Scientist: The target is an NADH:ubiquinone oxidoreductase intermediate-associated protein 30 domain-containing protein from Pseudomonadota: MKLFFLVSIILFMTDQAGAYIIDDLSNPNDRNWVYFTDTVMGGVSKGKLEFRQDKDESYYRLTGFVNKDNNGGFIQFATGISGIPQKKYEGIRIKVRGNNENYELHIRTRLTPAPWQYYSYQFFASDGWQTIELPLDSFIKSNFYQPKSFNASNIRSIGIVAIGKEYDAQIDLARIELY

The starting design is a 70-residue minibinder: QNENRKVTKEEYEKYKEKLKEFIKENGISKEKSEEWLKVLKEAAEKLNFKEFKIVHWGLIDLVVEIKGKQ

Folding the sequences together gives this model.
């Protein structure tokens, strides 16, 4: 009994130590998230990003209206990342809530230097806090001429994107990590 | 619309102002800002409008990457 417990605790502790926290949102100054919309490319979507704190959670809230006029159709916030350890990660874990709409996680790597080349994963943001695991091998490439898969250590940016249709966006991010 | 044409002065100025505003909003260093605005100017002079927009999009992407690494 006791030896089995000790082994289980050690294995559990090593699994926890293997995660890489991108942002736990405890301090908005720990990581610079960049808000922007399709207006940088001539579109007309409008929104904002706010850091918010309530009793139990600190989070970023992205709100706005996705408008596809002028070849637009996105609102996002994204961060550049460096220093990810050279080890195998299974996926990205996010703690989110939203307005019962779909959103996308976009990843760019050092092997996808062109801005139209990224990897995406569509997820549903329910109105309550939930933790969602996004396996790396389930991301979909944006362009035919890019590698199908990627190594986490090559990630150069991650973004949460409201895209795909015209709709009211509201999504909160409280945590993002590699596992 | 035919985007294999030269970049107009009005188009260049519009995109330059969008990039300048984005750079300012994100506190990018003076040296990088000057370099990237020069890249955009050269793209407007040497490339068609489609290619120019791609260069501009790449500079927006660089702002995101650099800001997050600060």
């Amino acid at each position: 009994m006791k030896l089995f417990f000790l082994v289980s605790i050690i294995l559990f502790m090593t699994d926890q130590a293997g995660a890489y926290i991108i942002d736990d949102l405890s301090n908005p100054n720990d990581r610079n998230w960049v808000y922007f919309t399709d207006t940088v490319m001539g579109g007309v979507s409008k929104g904002k990003l706010e850091f918010r704190q309530d009793k139990d959670e600190s989070y970023y809230r992205l709100t706005g209206f996705v408008n596809k006029d002028n070849n637009g159709g996105f609102i996002q916030f994204a961060t550049g990342i460096s220093g990810i350890p050279q080890k195998k990660y299974e996926g990205i874990r996010i703690k989110v809530r939203g307005n019962n709409e779909n959103y996308e996680l976009h990843i760019r790597t050092r092997l996808t230097p062109a801005p139209w080349q990224y990897y995406s994963y569509q997820f549903f943001a329910s109105d309550g806090w939930q933790t969602i695991e996004l396996p790396l091998d389930s991301f979909i490439k944006s362009n035919f001429y890019q590698p199908k898969s990627f190594n986490a250590s090559n990630i150069r940016s991650i973004g949460i994107v409201a895209i795909g249709k015209e709709y009211d966006a509201q999504i909160d991010l409280a945590r993002i990590e590699l596992y | 619309q035919n985007e294999n044409r030269k970049v107009t002065k009005e188009e260049y100025e519009k995109y330059k102002e969008k990039l300048k505003e984005f750079i300012k909003e994100n506190g990018i260093s003076k040296e990088k800002s000057e370099e990237w605005l020069k890249v955009l100017k050269e793209a407007a002079e040497k490339l068609n409008f489609k290619e120019f927009k791609i260069v501009h999009w790449g500079l927006i992407d660089l702002v995101v990457e650099i800001k997050g690494k600060q």

Where does it sit?

Colleague: Across the target's strand residues V34, F36 and A78, helical V40 and M41, and loop residues P115 and W116. The binder's first helix supplies Y15 and F22. Its third supplies W57, I60 and V64, plus D61 and E65, which between them form salt bridges to target R108 and R156. All structures and binding outcomes here are computed, not measured.

Scientist: Would the first trial, I54D/H56I, outcompete the starting design?

Colleague: Yes, by a wide predicted margin, so it becomes the incumbent. In the third helix, D54 still lies against target W116. Position 56 trades a hydrogen bond to target V40's backbone for packing on M41. A nonpolar side chain plausibly suits that methionine, though the two changes share the credit.

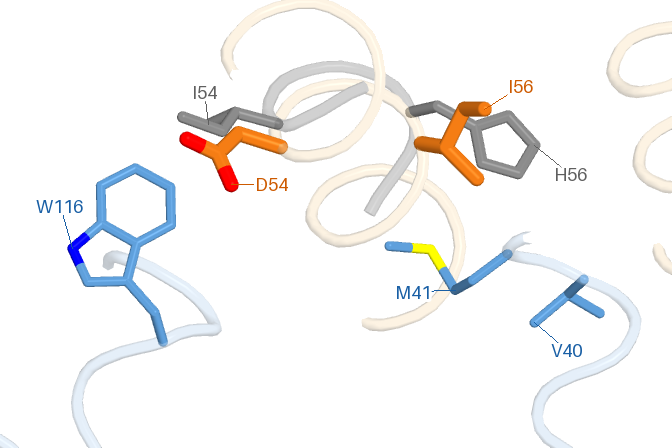
I54D/H56I beside target V40, M41 and W116, with old side chains gray, new ones orange and target residues blue. Here and below, any dashes link polar atoms that lie close in one sampled model; the text counts only contacts that most of the models share.

Scientist: Which direction does binding move with F22L/D61Y?

Colleague: Downward, in the prediction. F22 covers target V34, F36 and V40, whereas leucine only grazes that area. Y61 gives up the salt bridge to target R156, but packs on F36 and R108 and hydrogen-bonds to Q76 and R108. Losing the ring at 22 may outweigh those gains.

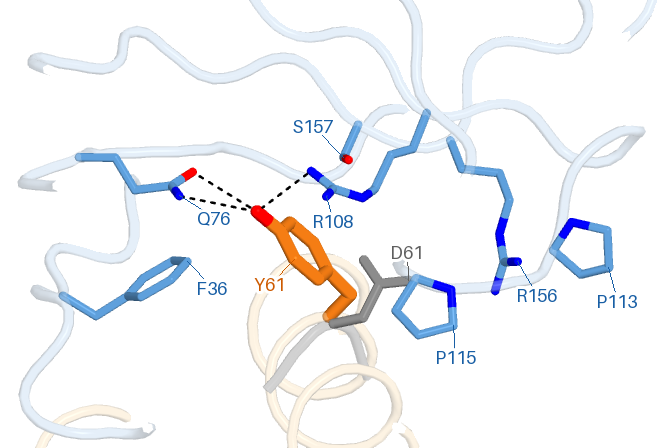
D61Y among target F36, Q76, R108 and R156.

Scientist: Is F22V/Q70G likely to gain or lose affinity?

Colleague: It is predicted to lose a great deal. Valine at 22 makes no lasting contact, and glycine ends the tail's faint touch on target N32. The pose shifts, taking binder W57 off target M41 and P115. Valine is probably too short to replace the ring.

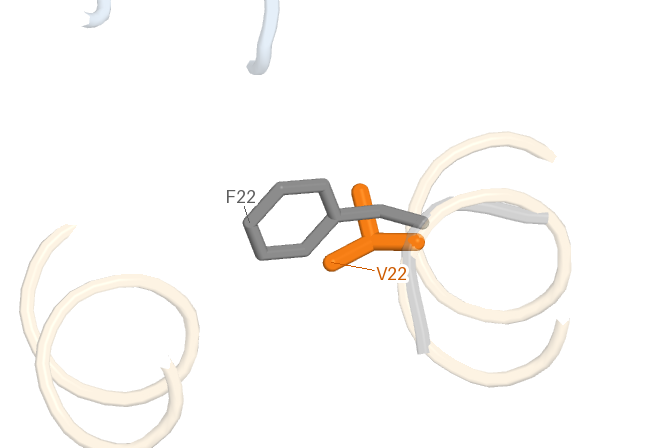
F22V, with the old binder laid onto the new pose and no target residue near enough to draw.

Scientist: Is I56L/I60V/V64L worse at binding than the incumbent?

Colleague: Yes, far worse as modelled. The original residues pack along the target from M41 to A78, but the variant has no reliable placement. Even conservative changes alter a helix face's shape, though I cannot say which matters here.

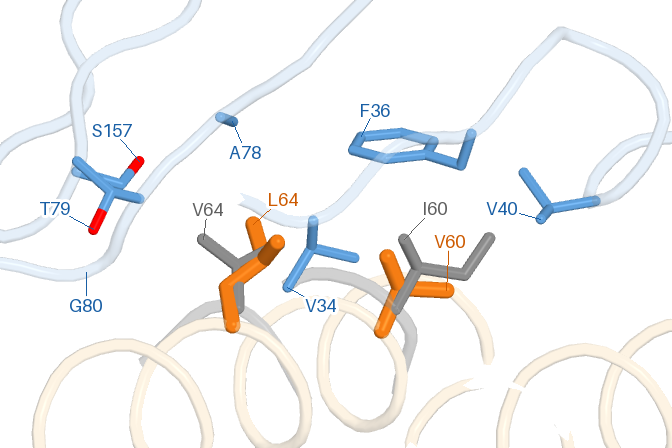
V64L and I60V near target V34, F36, V40 and A78.

Scientist: For deciding what to keep, should V64A/K67V bind worse than the incumbent?

Colleague: Yes, it is expected to be much worse. V67 keeps the lysine's contacts with target N32 and V34. A64 retains the backbone hydrogen bond to target G80 but no longer reaches T79, and the pose moves. Alanine may underfill that spot.

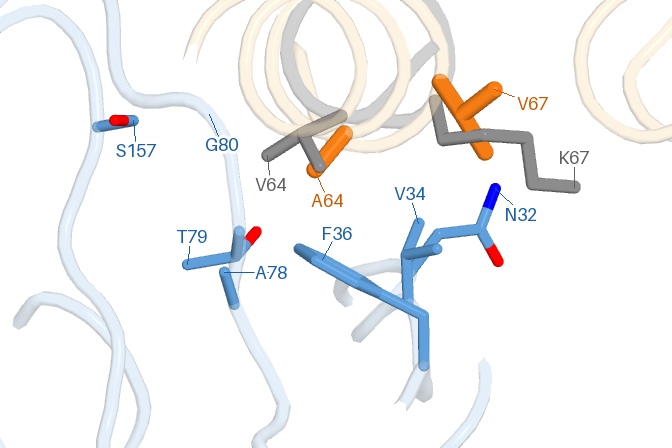
V64A/K67V beside target N32, V34, A78, T79 and G80.

Scientist: Would I60T/V63K beat the incumbent?

Colleague: No, it is predicted to lose heavily. T60 keeps target V40 but loses F36, while K63, like the valine, only skims the surface. The binder shifts, and its F22 leaves target V34 and F36. A polar threonine probably suits this hydrophobic patch poorly.

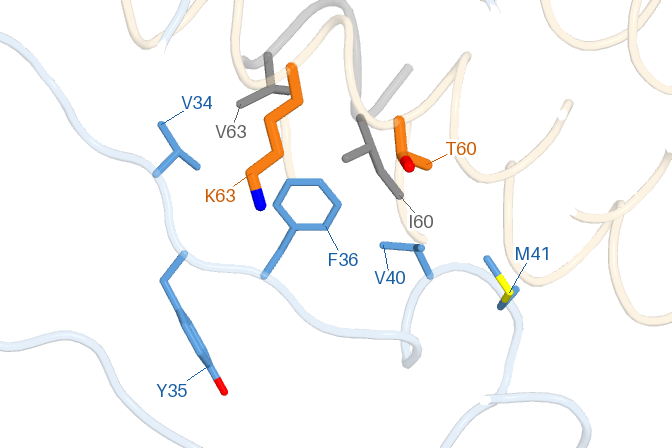
I60T/V63K near target V34, F36 and V40.

Scientist: Which way does K18R/V64L take binding?

Colleague: Predicted binding falls. In the first helix, K18 only brushes target T39, while arginine hydrogen-bonds to G42's backbone. But L64 loses target T79 and the backbone bond to G80. The longer side chain may hold the helix away from the strand.

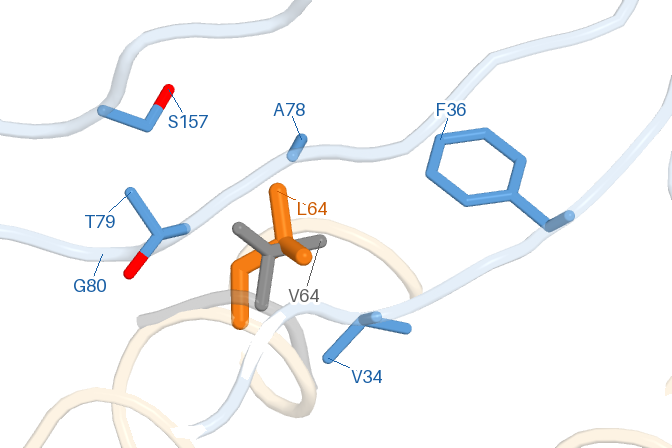
V64L facing target V34, A78, T79 and G80.

Scientist: Does I56F/D61N/K67E gain or lose affinity?

Colleague: A large loss is predicted, and no dependable pose emerges. The changes enlarge the residue on target M41, neutralize a partner of R156 and reverse the charge beside N32. Without trustworthy contacts, the cause stays open.

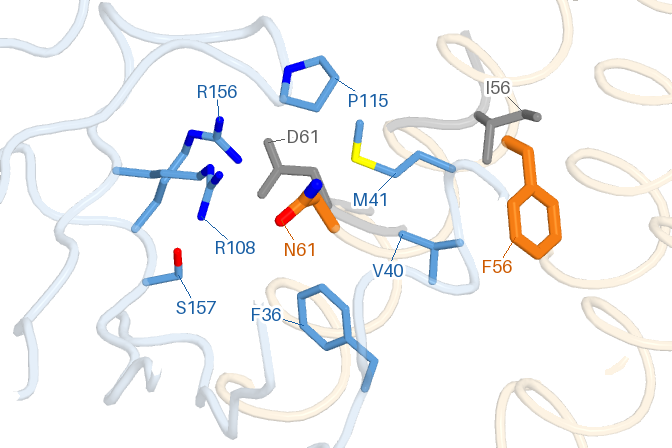
D61N and I56F near target M41, P115 and R156.

Scientist: Is K18I/N26S/D61E a poorer binder than the incumbent?

Colleague: Yes, much poorer in the model. I18 packs on target V40, and S26 loses a faint contact with V34. E61 switches its salt bridge from target R156 to R108 and hydrogen-bonds to Q76 and S157. Meanwhile binder W57 leaves target P115 and W116, so the new polar contacts may come at the expense of packing.

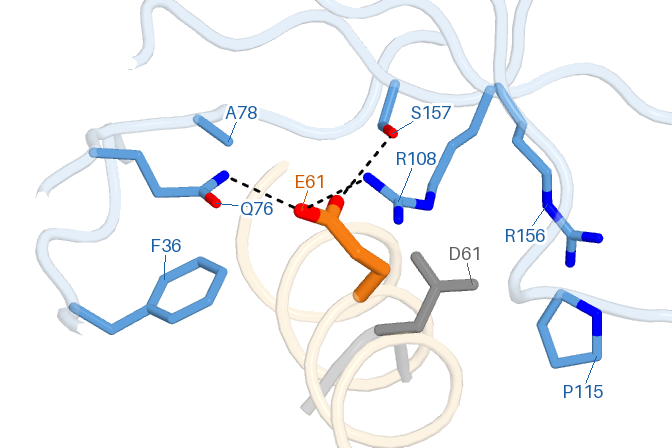
D61E among target Q76, R108, R156 and S157.

Scientist: Should we expect E65R/G68D to bind less well?

Colleague: Yes, far less well by prediction. E65 forms a salt bridge with target R156, and arginine puts two positive charges together, which probably repel. D68 also loses glycine's light contacts, and binder K67's backbone bond to target N32 disappears.

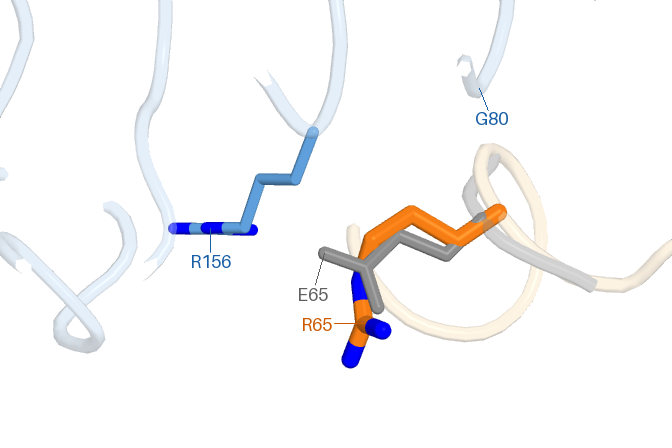
E65R beside target R156 and G80.

Scientist: Could F22D/V64I outcompete the incumbent?

Colleague: No, it is predicted to fall far behind, with no credible pose to inspect. Aspartate brings a charge to the hydrophobic patch around target F36, and isoleucine adds bulk near A78. Either could be costly.

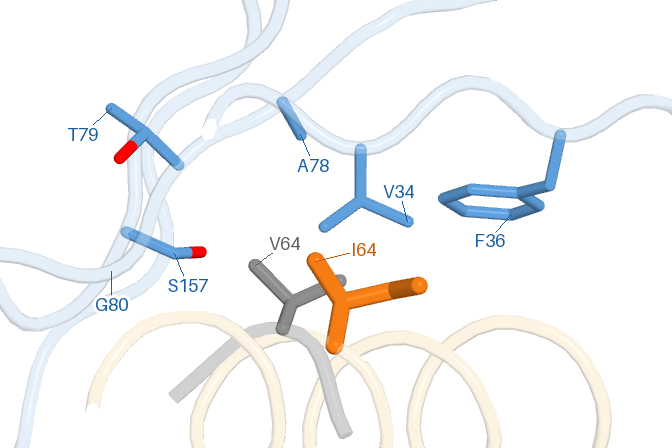
V64I near target V34, A78, T79 and G80.

Scientist: Where does binding go with D54E/K67Q/K69E?

Colleague: Sharply down, as computed. E54 still meets target W116, Q67 keeps the backbone bond to N32 but stops packing on it, and E69 rests more firmly on S82. These small differences do not explain the drop.

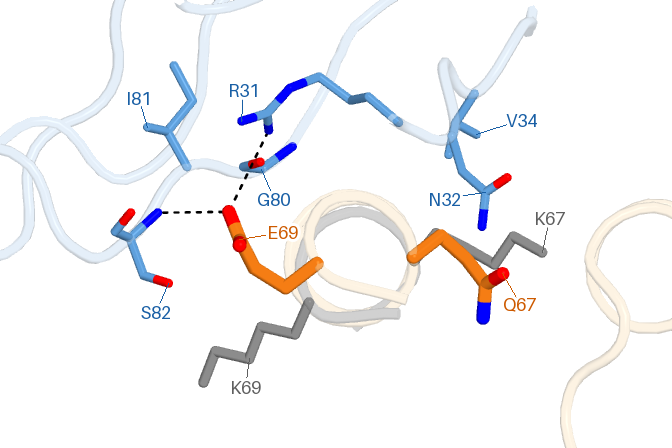
K67Q/K69E beside target N32, V34 and S82.

Scientist: Would you expect Y15L/D61F to gain or lose affinity?

Colleague: A gain is predicted, making it the new incumbent. L15 still packs on target M41, without tyrosine's hydrogen bond or its contact with G42. F61 exchanges target P115 and the R156 salt bridge for packing on F36 and R108, and binder W57 moves from target W116 to F74. A ring can lie against both phenylalanine and arginine, which may repay the lost charge. Tyrosine packs similarly in a losing variant, but that one also lacks F22.

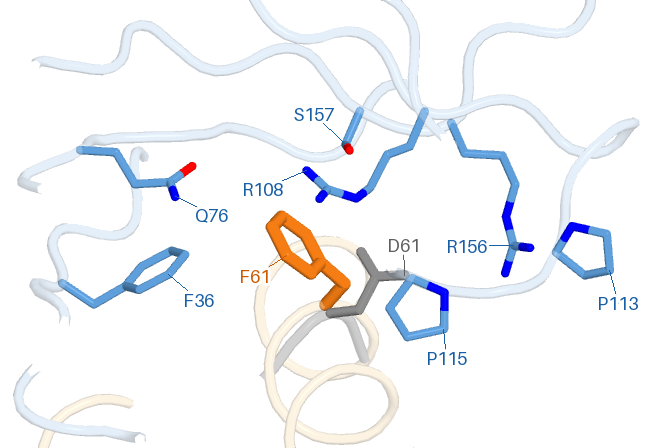
D61F among target F36, R108, P115 and R156.

Scientist: Is F22N/D54E worse than this incumbent?

Colleague: Yes, far worse in the prediction. E54 stays on target W116, but N22 makes only glancing contact with V34, Y35 and F36, and binder I56 leaves target M41. Again, the hydrophobic patch seems to need a large nonpolar partner.

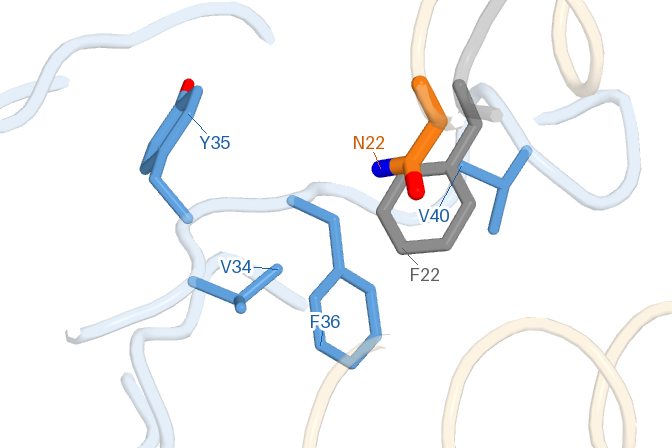
F22N near target V34, Y35, F36 and V40.

Scientist: In weighing what to keep, should S33E/W57M/I60V bind worse?

Colleague: No, it is expected to bind better, and it replaces the incumbent. Position 33, in the second helix, stays clear of the target. M57 keeps tryptophan's contacts with target M41, F74 and P115, and V60 keeps F36 and V40. Binder E3 gains a hydrogen bond to target N71, while binder F22 loses V40 and I56 loses M41. Smaller nonpolar side chains may fit more easily, but no change is isolated.

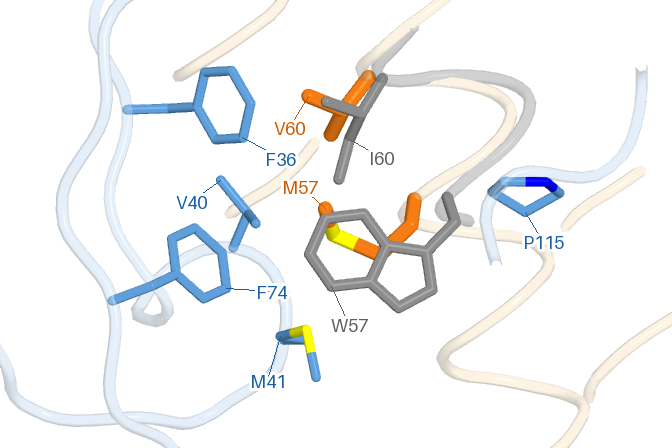
W57M and I60V against target F36, V40, M41, F74 and P115.

Scientist: Which design is best overall?

Colleague: That one, carrying Y15L/S33E/I54D/H56I/W57M/I60V/D61F. It has a confidently modelled interface and is predicted to bind far better than the start: QNENRKVTKEEYEKLKEKLKEFIKENGISKEKEEEWLKVLKEAAEKLNFKEFKDVIMGLVFLVVEIKGKQ

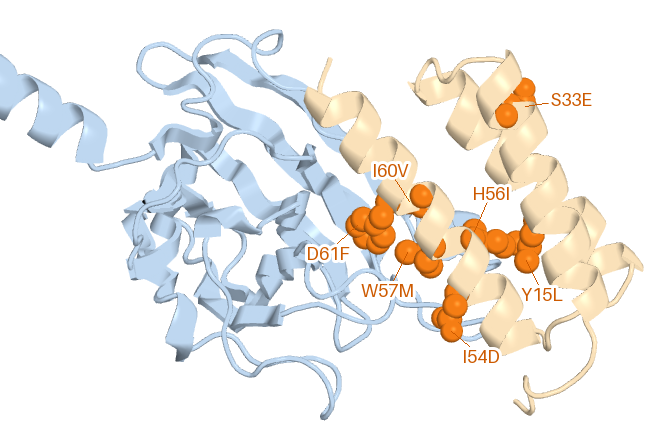
The final complex, with the target pale blue, the binder pale orange and side chains differing from the start as orange spheres.

Scientist: What does this target want from a binder?

Colleague: The predictions favor a mostly nonpolar face, with the caveat that every trial combines changes. Binder F22, V60 and F61 surround target F36, with F61 also on R108. Binder L15 and M57 cover target M41, and M57 reaches F74 and P115. At 64, valine appears to be the size that fits target V34, A78 and T79 while allowing the backbone bond to G80. Around this core, the favored design has D54 on target W116, an acidic E65 against R156, and K67's backbone bonded to N32.

The predictions argue against smaller or polar residues at 22, resizing 64, a polar residue at 60 and a positive charge at 65. Extra hydrogen bonds do not appear to make up for lost packing.